# Mutating a nanobody against a plant leucine-rich repeat protein

The target was a leucine-rich repeat (LRR) domain-containing protein from the Cannabaceae family, possibly represented here by a single domain.

Target sequence: MLHIGGQIPTFTRLTDEPLKHIKYLPNSTYIHLYQAYDGEQQHFEEDGFQTLKELLLGKLDGLKVVKIDRGALQLLEEFEVEDCLLMQEIPSNIEQLPSLKSLQIKDMPREFMAGLQPNTGSNYSKIKHITSVAIQ

Starting nanobody (VHH): EVQLVESGGGLVQAGGSLRLSCAASGFDFSINRMTWYRQAPGKEREWVAAITSGGRTKYADSVKGRFTISRDNSKNTVYLQMNSLKPEDTAVYYCNVRLINPGYRLEDYWGQGTQVTVSS

Predicted starting complex, target first:
């Protein structure tokens, strides 16, 4: 299921970067991706997604990497990842998102969770500045 | 209605093998990840293995190399081949699917479980 910006379009399952092909995305305020994506990478291109405030990625079984280019997601306030079986770490550029205030992490793989442990996690420094972090 | 029915459990000596099956109905099996969990007495239910709709697999460290998950979409069935069994593998084994409900909530569905007992 793919849910985008004030409209709720229903899409068939996609096998590559579904956000690349959706013409409404430059003006979207929120994007919720559930089970709509079979590819290994979701890419937020340079200077892209300038109006997006909320991003939710759920049960994306093929997803391994979220790549965030410089200048992307400048207004993003809330980021949630839930139950992405093959995703092993938080996006490396997440610390560079200037507006991010809420990070929700639910049912992610053990490796993903281990990387976010205070003092021992290799990725903890990337999220320690975020006002609201919930890990479940 | 979603139904998951596990079978193939039993009593086996350490070093032995069992093959579990889970027959699924009430949802589109071919596009959904299937997962095995297990629960030993007095412990939390623990994740064991998963297989995606495209056949990609992942295993808990405790079973990697000994267990193999597979699926047959034509029979709506997921399998767990368990080799080199150890007493610590003793548990009720559950088949699971997680589906999205209206309102963008993920909900787990479980079978009744099948008992695996590994004697020393």
């Amino acid at each position: 299921m793919l849910h985008i910006g004030g409209q709720i379009p229903t899409f068939t399952r996609l096998t590559d970067e579904p956000l690349k092909h959706i013409k409404y995305l430059p003006n979207s305020t929120y994007i919720h991706l559930y089970q709509a994506y079979d590819g290994e990478q979701q890419h937020f291109e340079e200077d892209g997604f300038q109006t997006l405030k909320e991003l939710l990625l759920g049960k994306l079984d093929g997803l391994k990497v979220v790549k965030i280019d410089r200048g992307a997601l400048q207004l993003l306030e809330e980021f949630e990842v839930e139950d992405c079986l093959l995703m092993q770490e938080i996006p490396s550029n997440i610390e560079q998102l200037p507006s991010l205030k809420s990070l929700q992490i639910k049912d992610m793989p053990r490796e993903f969770m281990a990387g976010l442990q205070p003092n021992t996690g290799s990725n903890y420094s990337k999220i320690k500045h975020i006002t609201s972090v919930a890990i479940q | 209605e979603v139904q998951l029915v596990e079978s193939g459990g039993g009593l086996v000596q350490a070093g032995g093998s069992l093959r579990l099956s889970c027959a699924a109905s009430g949802f589109d099996f071919s596009i959904n990840r299937m997962t095995w969990y297990r629960q030993a007495p007095g412990k939390e239910r623990e994740w064991v293995a998963a297989i995606t709709s495209g056949g990609r697999t992942k295993y808990a460290d405790s079973v990697k190399g000994r267990f193999t998950i597979s699926r047959d979409n034509s029979k709506n069935t997921v399998y767990l081949q368990m080799n080199s069994l150890k007493p610590e593998d003793t548990a009720v084994y559950y088949c699971n699917v997680r589906l999205i409900n209206p309102g963008y909530r993920l909900e787990d569905y479980w079978g009744q479980g099948t008992q695996v007992t590994v004697s020393s």

The site spanned target strands carrying Met1, His3, His32, Tyr34 and Glu82, loops carrying Gln35, Lys59, Leu85, Leu86 and several aspartates, and a helix carrying Glu111. The nanobody met it with its three binding loops, CDR1, CDR2 and CDR3. Numbering ran sequentially along each chain, without an antibody scheme.

All structures and binding outcomes were computed, not measured. Each candidate added nanobody mutations to the baseline, the best design up to that point.

## Candidate 1

Ser53Glu, Tyr104Lys and Glu107Thr together gave probably tighter predicted binding than the starting design. In CDR2, Glu53 replaced serine's hydrogen bond to target Arg13 with a salt bridge, although it lay near the like charges of target Asp38 and Asp61. In CDR3, Lys104 gave up tyrosine's contacts with target Met1 and His3, stayed against Tyr34 and hydrogen-bonded to His32. Binder position 107 made no lasting contact before or after.

Either new polar interaction may have helped. All three mutations were carried forward.

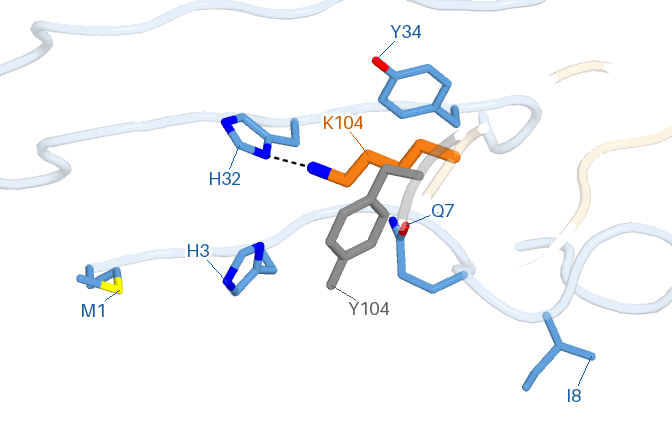
Tyr104Lys is shown with the old side chain gray, the new one orange, and target residues including Met1, His3, His32 and Tyr34 blue. Throughout, dashed lines are the polar contacts of just the one model drawn; the text counts only contacts that most of the models share.

## Candidate 2

The variant with Asn32Ile and Lys58Phe was predicted to be a far weaker binder, with no reliable placement on the target. In the baseline, Asn32 of CDR1 hydrogen-bonded to target Gln35 and Lys59. Lys58 of CDR2 paired with target Glu111, rested on Leu85 and hydrogen-bonded to its backbone. Hydrophobic side chains cannot supply those polar bonds, which may explain the loss.

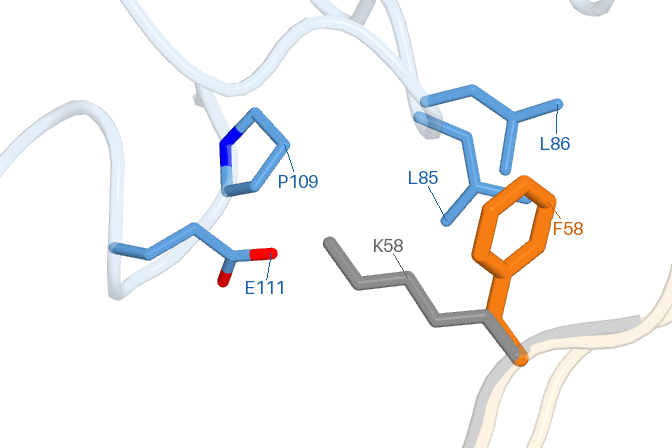
Lys58Phe is overlaid on the baseline pose beside target Leu85, Leu86 and Glu111.

## Candidate 3

The Arg33Lys and Arg98His mutant looked like a large step backward in the prediction, which left its pose uncertain. Arg33 in CDR1 had formed salt bridges with target Asp61 and Asp83, and Arg98 in CDR3 with target Asp83 and Asp107. Lysine keeps the charge but lacks arginine's broad hydrogen-bonding group, while histidine is shorter and mostly neutral. Either could have matched this acidic patch poorly.

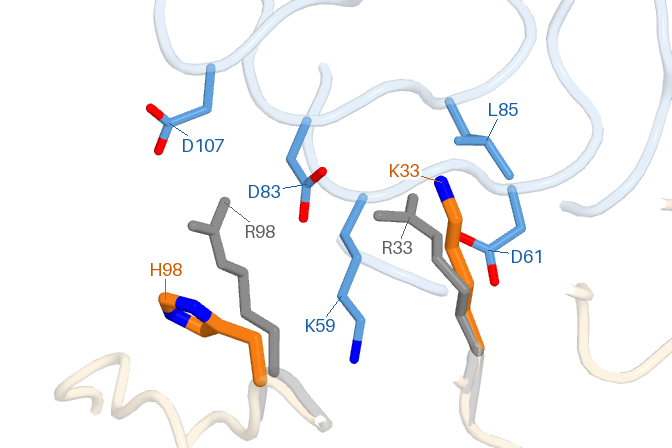
Arg33Lys and Arg98His are overlaid on the baseline pose near target Asp61, Asp83 and Asp107.

## Candidate 4

With Ile31Leu, Glu53Arg and Asn101Asp in place, the nanobody was expected to bind far worse. In CDR1, Ile31 had rested on target Arg13 and made a backbone hydrogen bond to Gln35, whereas Leu31 only grazed Arg13. Arg53 gained a salt bridge with target Asp38 but faced Arg13 with a like charge. Binder position 101 remained without steady contact.

The pose shifted, and binder Asn32 and Lys104 lost their hydrogen bonds to target Gln35 and His32, respectively. These losses apparently outweighed the new charge pair.

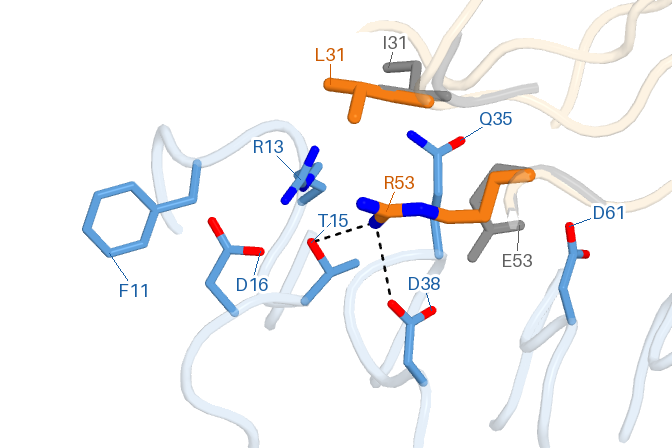
Glu53Arg and Ile31Leu appear with target Arg13, Gln35 and Asp38.

## Candidate 5

Arg56Lys, Arg98Gly and Ile100Phe were flagged as probably far looser in modelled binding. Arg56 in CDR2 had paired with target Glu40 and leaned on Leu86, while Ile100 in CDR3 lay against target Tyr34. Glycine removed the side chain that bridged target Asp83 and Asp107, a plausible cost, but no dependable complex emerged to show it.

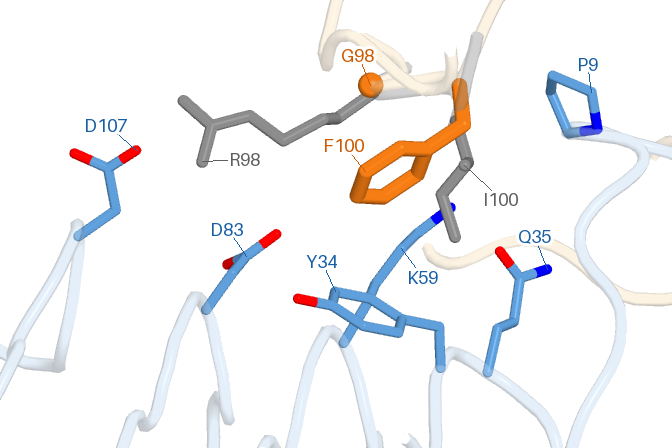
Ile100Phe and Arg98Gly are overlaid on the baseline pose near target Tyr34, Asp83 and Asp107.

## Candidate 6

As a variant of the baseline, Ile31Tyr with Gly54Lys was a stronger predicted binder. Tyr31 kept the backbone hydrogen bond to target Gln35 but lost isoleucine's packing against Arg13. In CDR2, where glycine had made no steady contact, Lys54 formed a salt bridge with target Asp38. Binder Ile100 also gained contact with target Gln35.

Reaching another acidic residue was a likely benefit, though neither mutation was tested alone. Both joined the baseline.

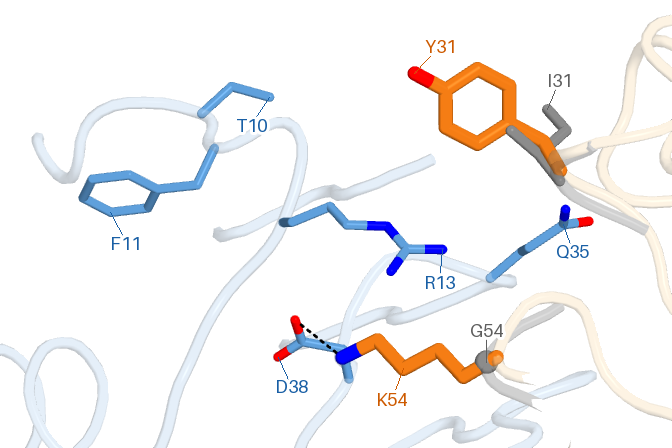
Ile31Tyr and Gly54Lys appear with target Arg13, Gln35 and Asp38.

## Candidate 7

The Glu53Ser and Arg98Tyr mutant looked like a major setback in modelling and could not be placed reliably. The mutations removed the charges that paired with target Arg13, Asp83 and Asp107. Because the starting design had formed an interface with Ser53, suspicion fell mainly on neutral, bulky Tyr98.

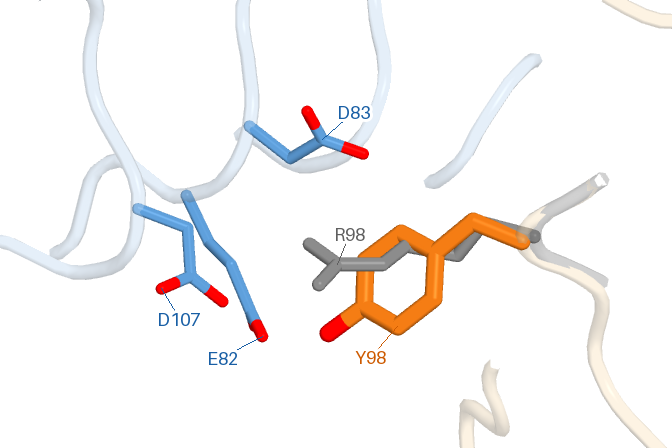
Arg98Tyr is overlaid on the baseline pose beside target Glu82, Asp83 and Asp107.

## Candidate 8

With Arg33Gly and Leu99Ile, predicted binding was much worse and the pose unresolved. Leu99 in CDR3 had only brushed target Lys59. Binder Arg33, besides its salt bridges, had lain against target Leu85 and hydrogen-bonded to the Asp83 backbone, so removing that side chain seemed the likelier cause.

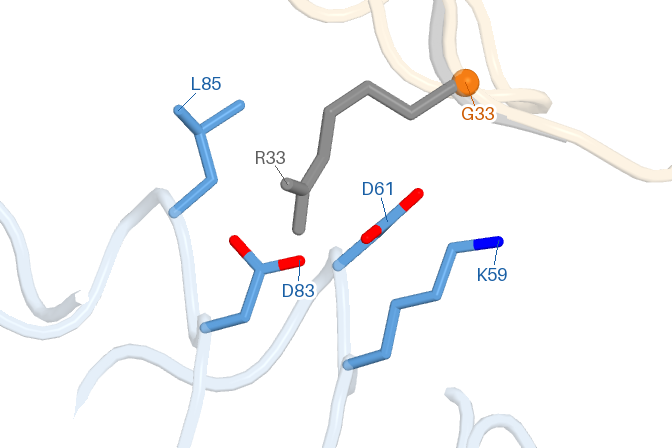
Arg33Gly is overlaid on the baseline pose near target Asp61, Asp83 and Leu85.

## Candidate 9

Tyr31Ser, Ala50Lys and Leu106Lys came out as probably far looser in the computation, without a trustworthy pose. Ser31 could in principle have kept the backbone bond to target Gln35. However, small Ala50 in CDR2 had fitted against target Leu85, and Leu106 in CDR3 against target Lys59 and Glu82. Long, charged lysines may have crowded the first spot or repelled Lys59 at the second.

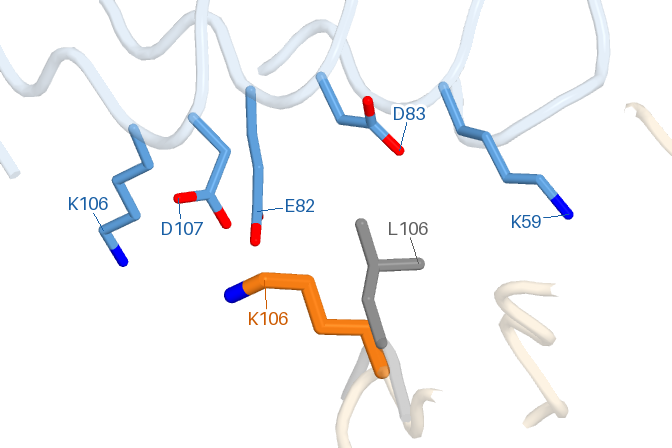
Leu106Lys is overlaid on the baseline pose beside target Lys59, Glu82 and Asp83.

## Candidate 10

The variant combining Tyr31Val, Arg33Gln and Arg56Trp was modelled as a much weaker binder with no settled orientation. Neutral glutamine could not replace the salt bridges to target Asp61 and Asp83, nor tryptophan the one to Glu40. These lost charges seemed more important than binder Tyr31, which had bonded through its backbone.

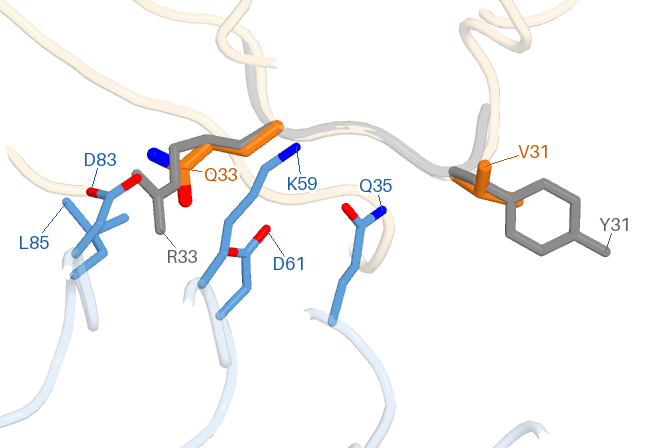
Arg33Gln and Tyr31Val are overlaid on the baseline pose near target Gln35, Asp61 and Asp83.

## Candidate 11

The Arg33His and Leu106Pro mutant looked far worse in the prediction and yielded no convincing complex. Histidine probably lacked the reach and charge to span target Asp61 and Asp83. Proline may have bent CDR3 where leucine had rested against target Lys59 and Glu82.

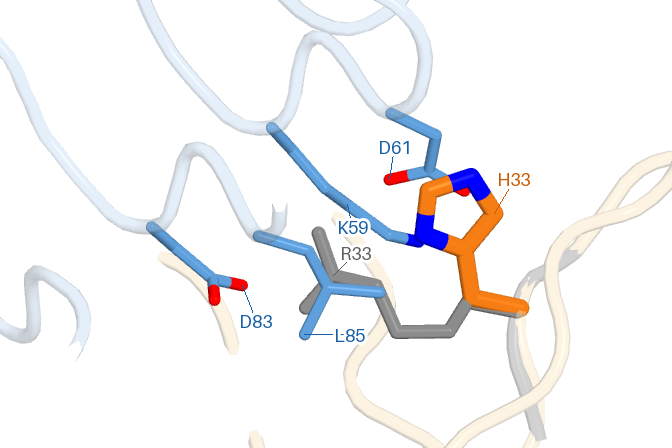
Arg33His is overlaid on the baseline pose beside target Asp61, Asp83 and Leu85.

## Candidate 12

With Arg56Ile, Arg98Lys and Lys104Tyr in place, the nanobody was expected to bind about as well as the baseline. Lys98 kept the backbone bond to target Lys59, the packing against Asp83 and the salt bridge to Asp107, but lost the bridge to Asp83. Ile56 gave up target Glu40 and only skimmed Leu86, while removing a positive charge near target Lys64. Tyr104 lay against target Met1, His3 and Tyr34 but lost His32.

Elsewhere, binder Glu53 and Asp61 lost salt bridges to target Arg13 and Arg110, respectively, and binder Asp108 approached the like-charged target Asp107. The contacts did not fully explain the even result, though retaining positive charge at binder position 98 may have mattered. The baseline was kept.

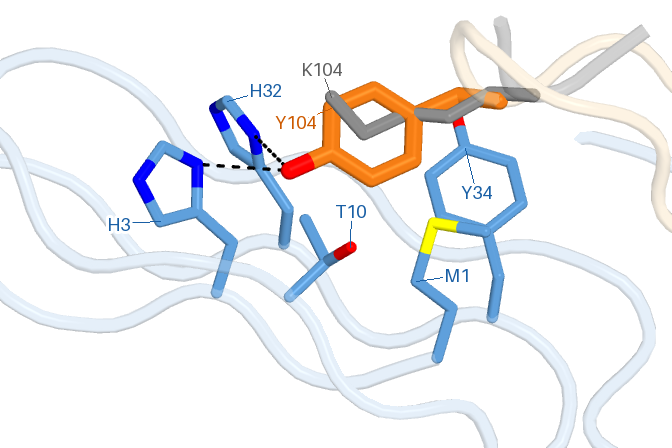
Lys104Tyr appears with target Met1, His3, His32 and Tyr34.

## Candidate 13

Thr52Tyr, Arg98Gln and Leu99Asp gave probably far looser predicted binding and an uncertain pose. Thr52 in CDR2 had sat against target Asp61, where tyrosine may have been too large. The other mutations removed a positive charge and added a negative one, presumably a poor match for target Asp83 and Asp107.

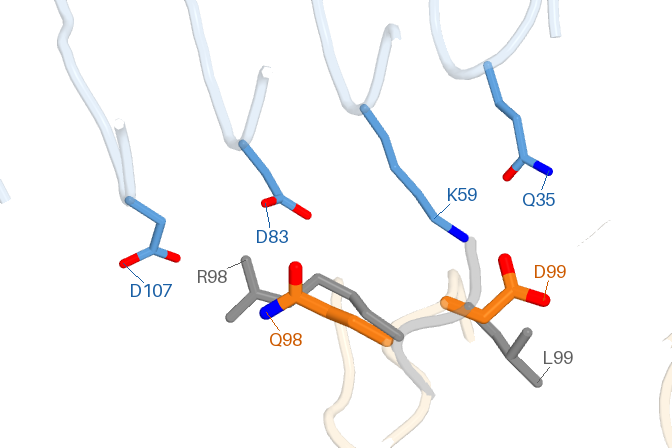
Arg98Gln and Leu99Asp are overlaid on the baseline pose near target Lys59, Asp83 and Asp107.

## Candidate 14

The variant carrying Arg56Ile and Leu106Met was computed to be a stronger binder. Met106 kept leucine's contacts with target Lys59 and Glu82 and also reached Tyr34 and Gly58, while binder Ile100 gained contact with target Lys59. Ile56 stayed against target Leu86, shedding both the salt bridge to Glu40 and the like-charge encounter with Lys64. Binder Glu53 lost its bridge to target Arg13.

Flexible methionine may have fitted this surface more fully, although its effect was not isolated. Both mutations were carried forward.

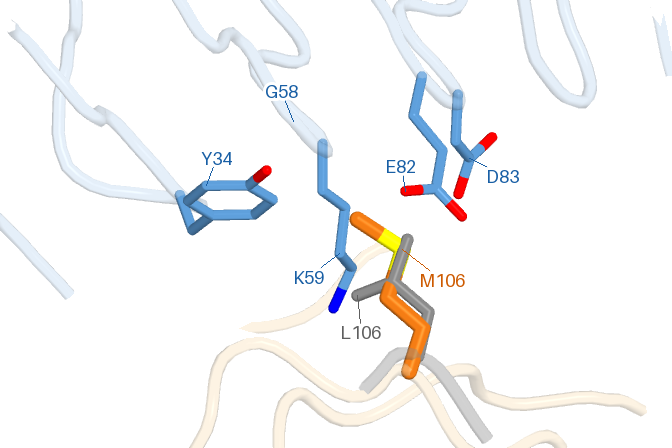
Leu106Met appears with target Tyr34, Gly58, Lys59 and Glu82.

## Candidate 15

The Arg33Ser and Lys104Arg mutant looked like a steep decline in predicted binding, with no reliable pose. Serine was too short and neutral to replace the bridges to target Asp61 and Asp83. Arg104 preserved charge, but its larger tip could have disturbed the fit against target Met1, His32 and Tyr34.

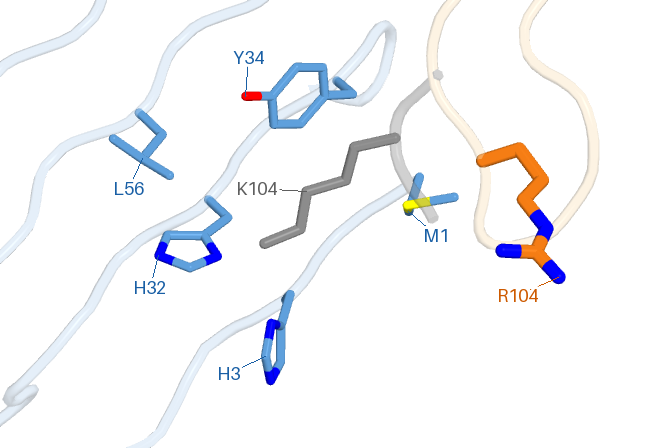
Lys104Arg is overlaid on the baseline pose beside target Met1, His32 and Tyr34.

## Candidate 16

With Tyr31Arg, Ile56Lys and Ile100Tyr, modelled binding was far worse. Arg31 lost the backbone bond to target Gln35 and merely brushed Thr15, Asp16 and Pro18, while Lys56 hardly reached target Leu86. Tyr100 lay against target Leu14 instead of Tyr34, Gln35 and Lys59. Binder Lys104 also lost target Met1 and His32. A new hydrogen bond from binder Arg105 to target Tyr34 apparently could not compensate.

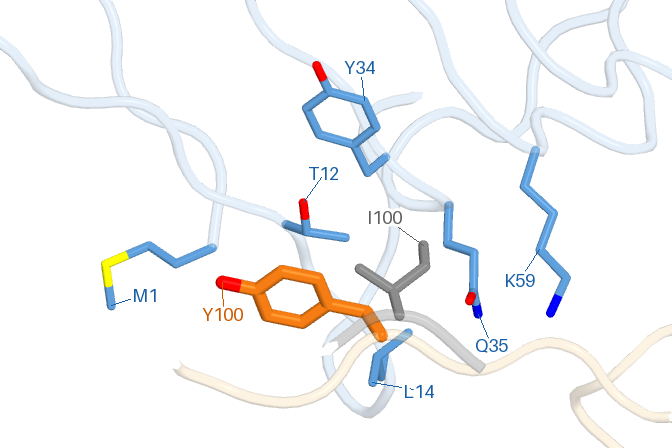
Ile100Tyr appears with target Leu14, Tyr34, Gln35 and Lys59.

## Candidate 17

Asn32Leu with Lys104Gly was flagged as probably far looser by the prediction, which found no dependable arrangement. Leucine's side chain could not reproduce asparagine's hydrogen bonds to target Gln35 and Lys59. Glycine removed the side chain that had bonded to target His32 and touched Met1 and Tyr34. Either loss could have been responsible.

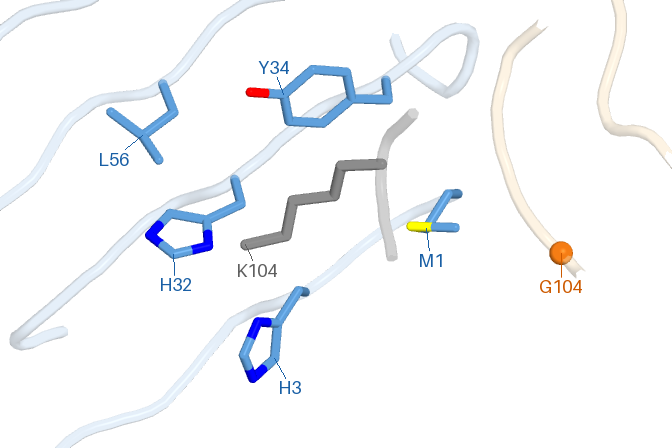
Lys104Gly is overlaid on the baseline pose near target Met1, His32 and Tyr34.

## What the predictions favored

Candidate 14 was the best overall, with a confidently modelled interface and far better predicted binding than the start. It carried Ile31Tyr, Ser53Glu, Gly54Lys, Arg56Ile, Tyr104Lys, Leu106Met and Glu107Thr.

Final sequence: EVQLVESGGGLVQAGGSLRLSCAASGFDFSYNRMTWYRQAPGKEREWVAAITEKGITKYADSVKGRFTISRDNSKNTVYLQMNSLKPEDTAVYYCNVRLINPGKRMTDYWGQGTQVTVSS

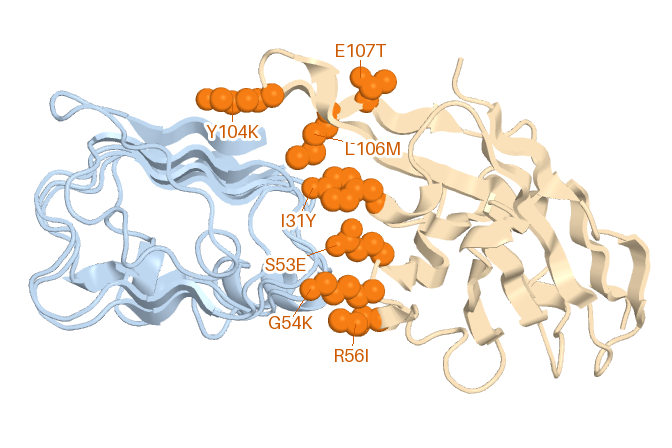
The final complex shows the target in pale blue, the binder in pale orange and the mutated side chains as orange spheres.

Because mutations always came in groups, preferences at single positions remained inferences. The clearest was for positive charge facing target Asp61, Asp83 and Asp107. Every candidate replacing binder Arg33 fared far worse, even with lysine, and only lysine stood in for Arg98 without a large predicted loss.

Around that core, the favored binder kept Asn32 hydrogen-bonded to target Gln35 and Lys59, and used lysines at 54, 58 and 104 to meet target Asp38, Glu111 and His32, respectively. Small Ala50 and Thr52, together with nonpolar Ile56, Ile100 and Met106, supplied packing. Salt bridges to target Arg13 and Glu40 appeared dispensable.

Overall, the predictions favored keeping Arg33 and a positive residue at 98, while avoiding hydrophobic replacements at binder positions 32 and 58, added bulk at 50 and 52, aromatic rings at 100, and lysine or proline at 106.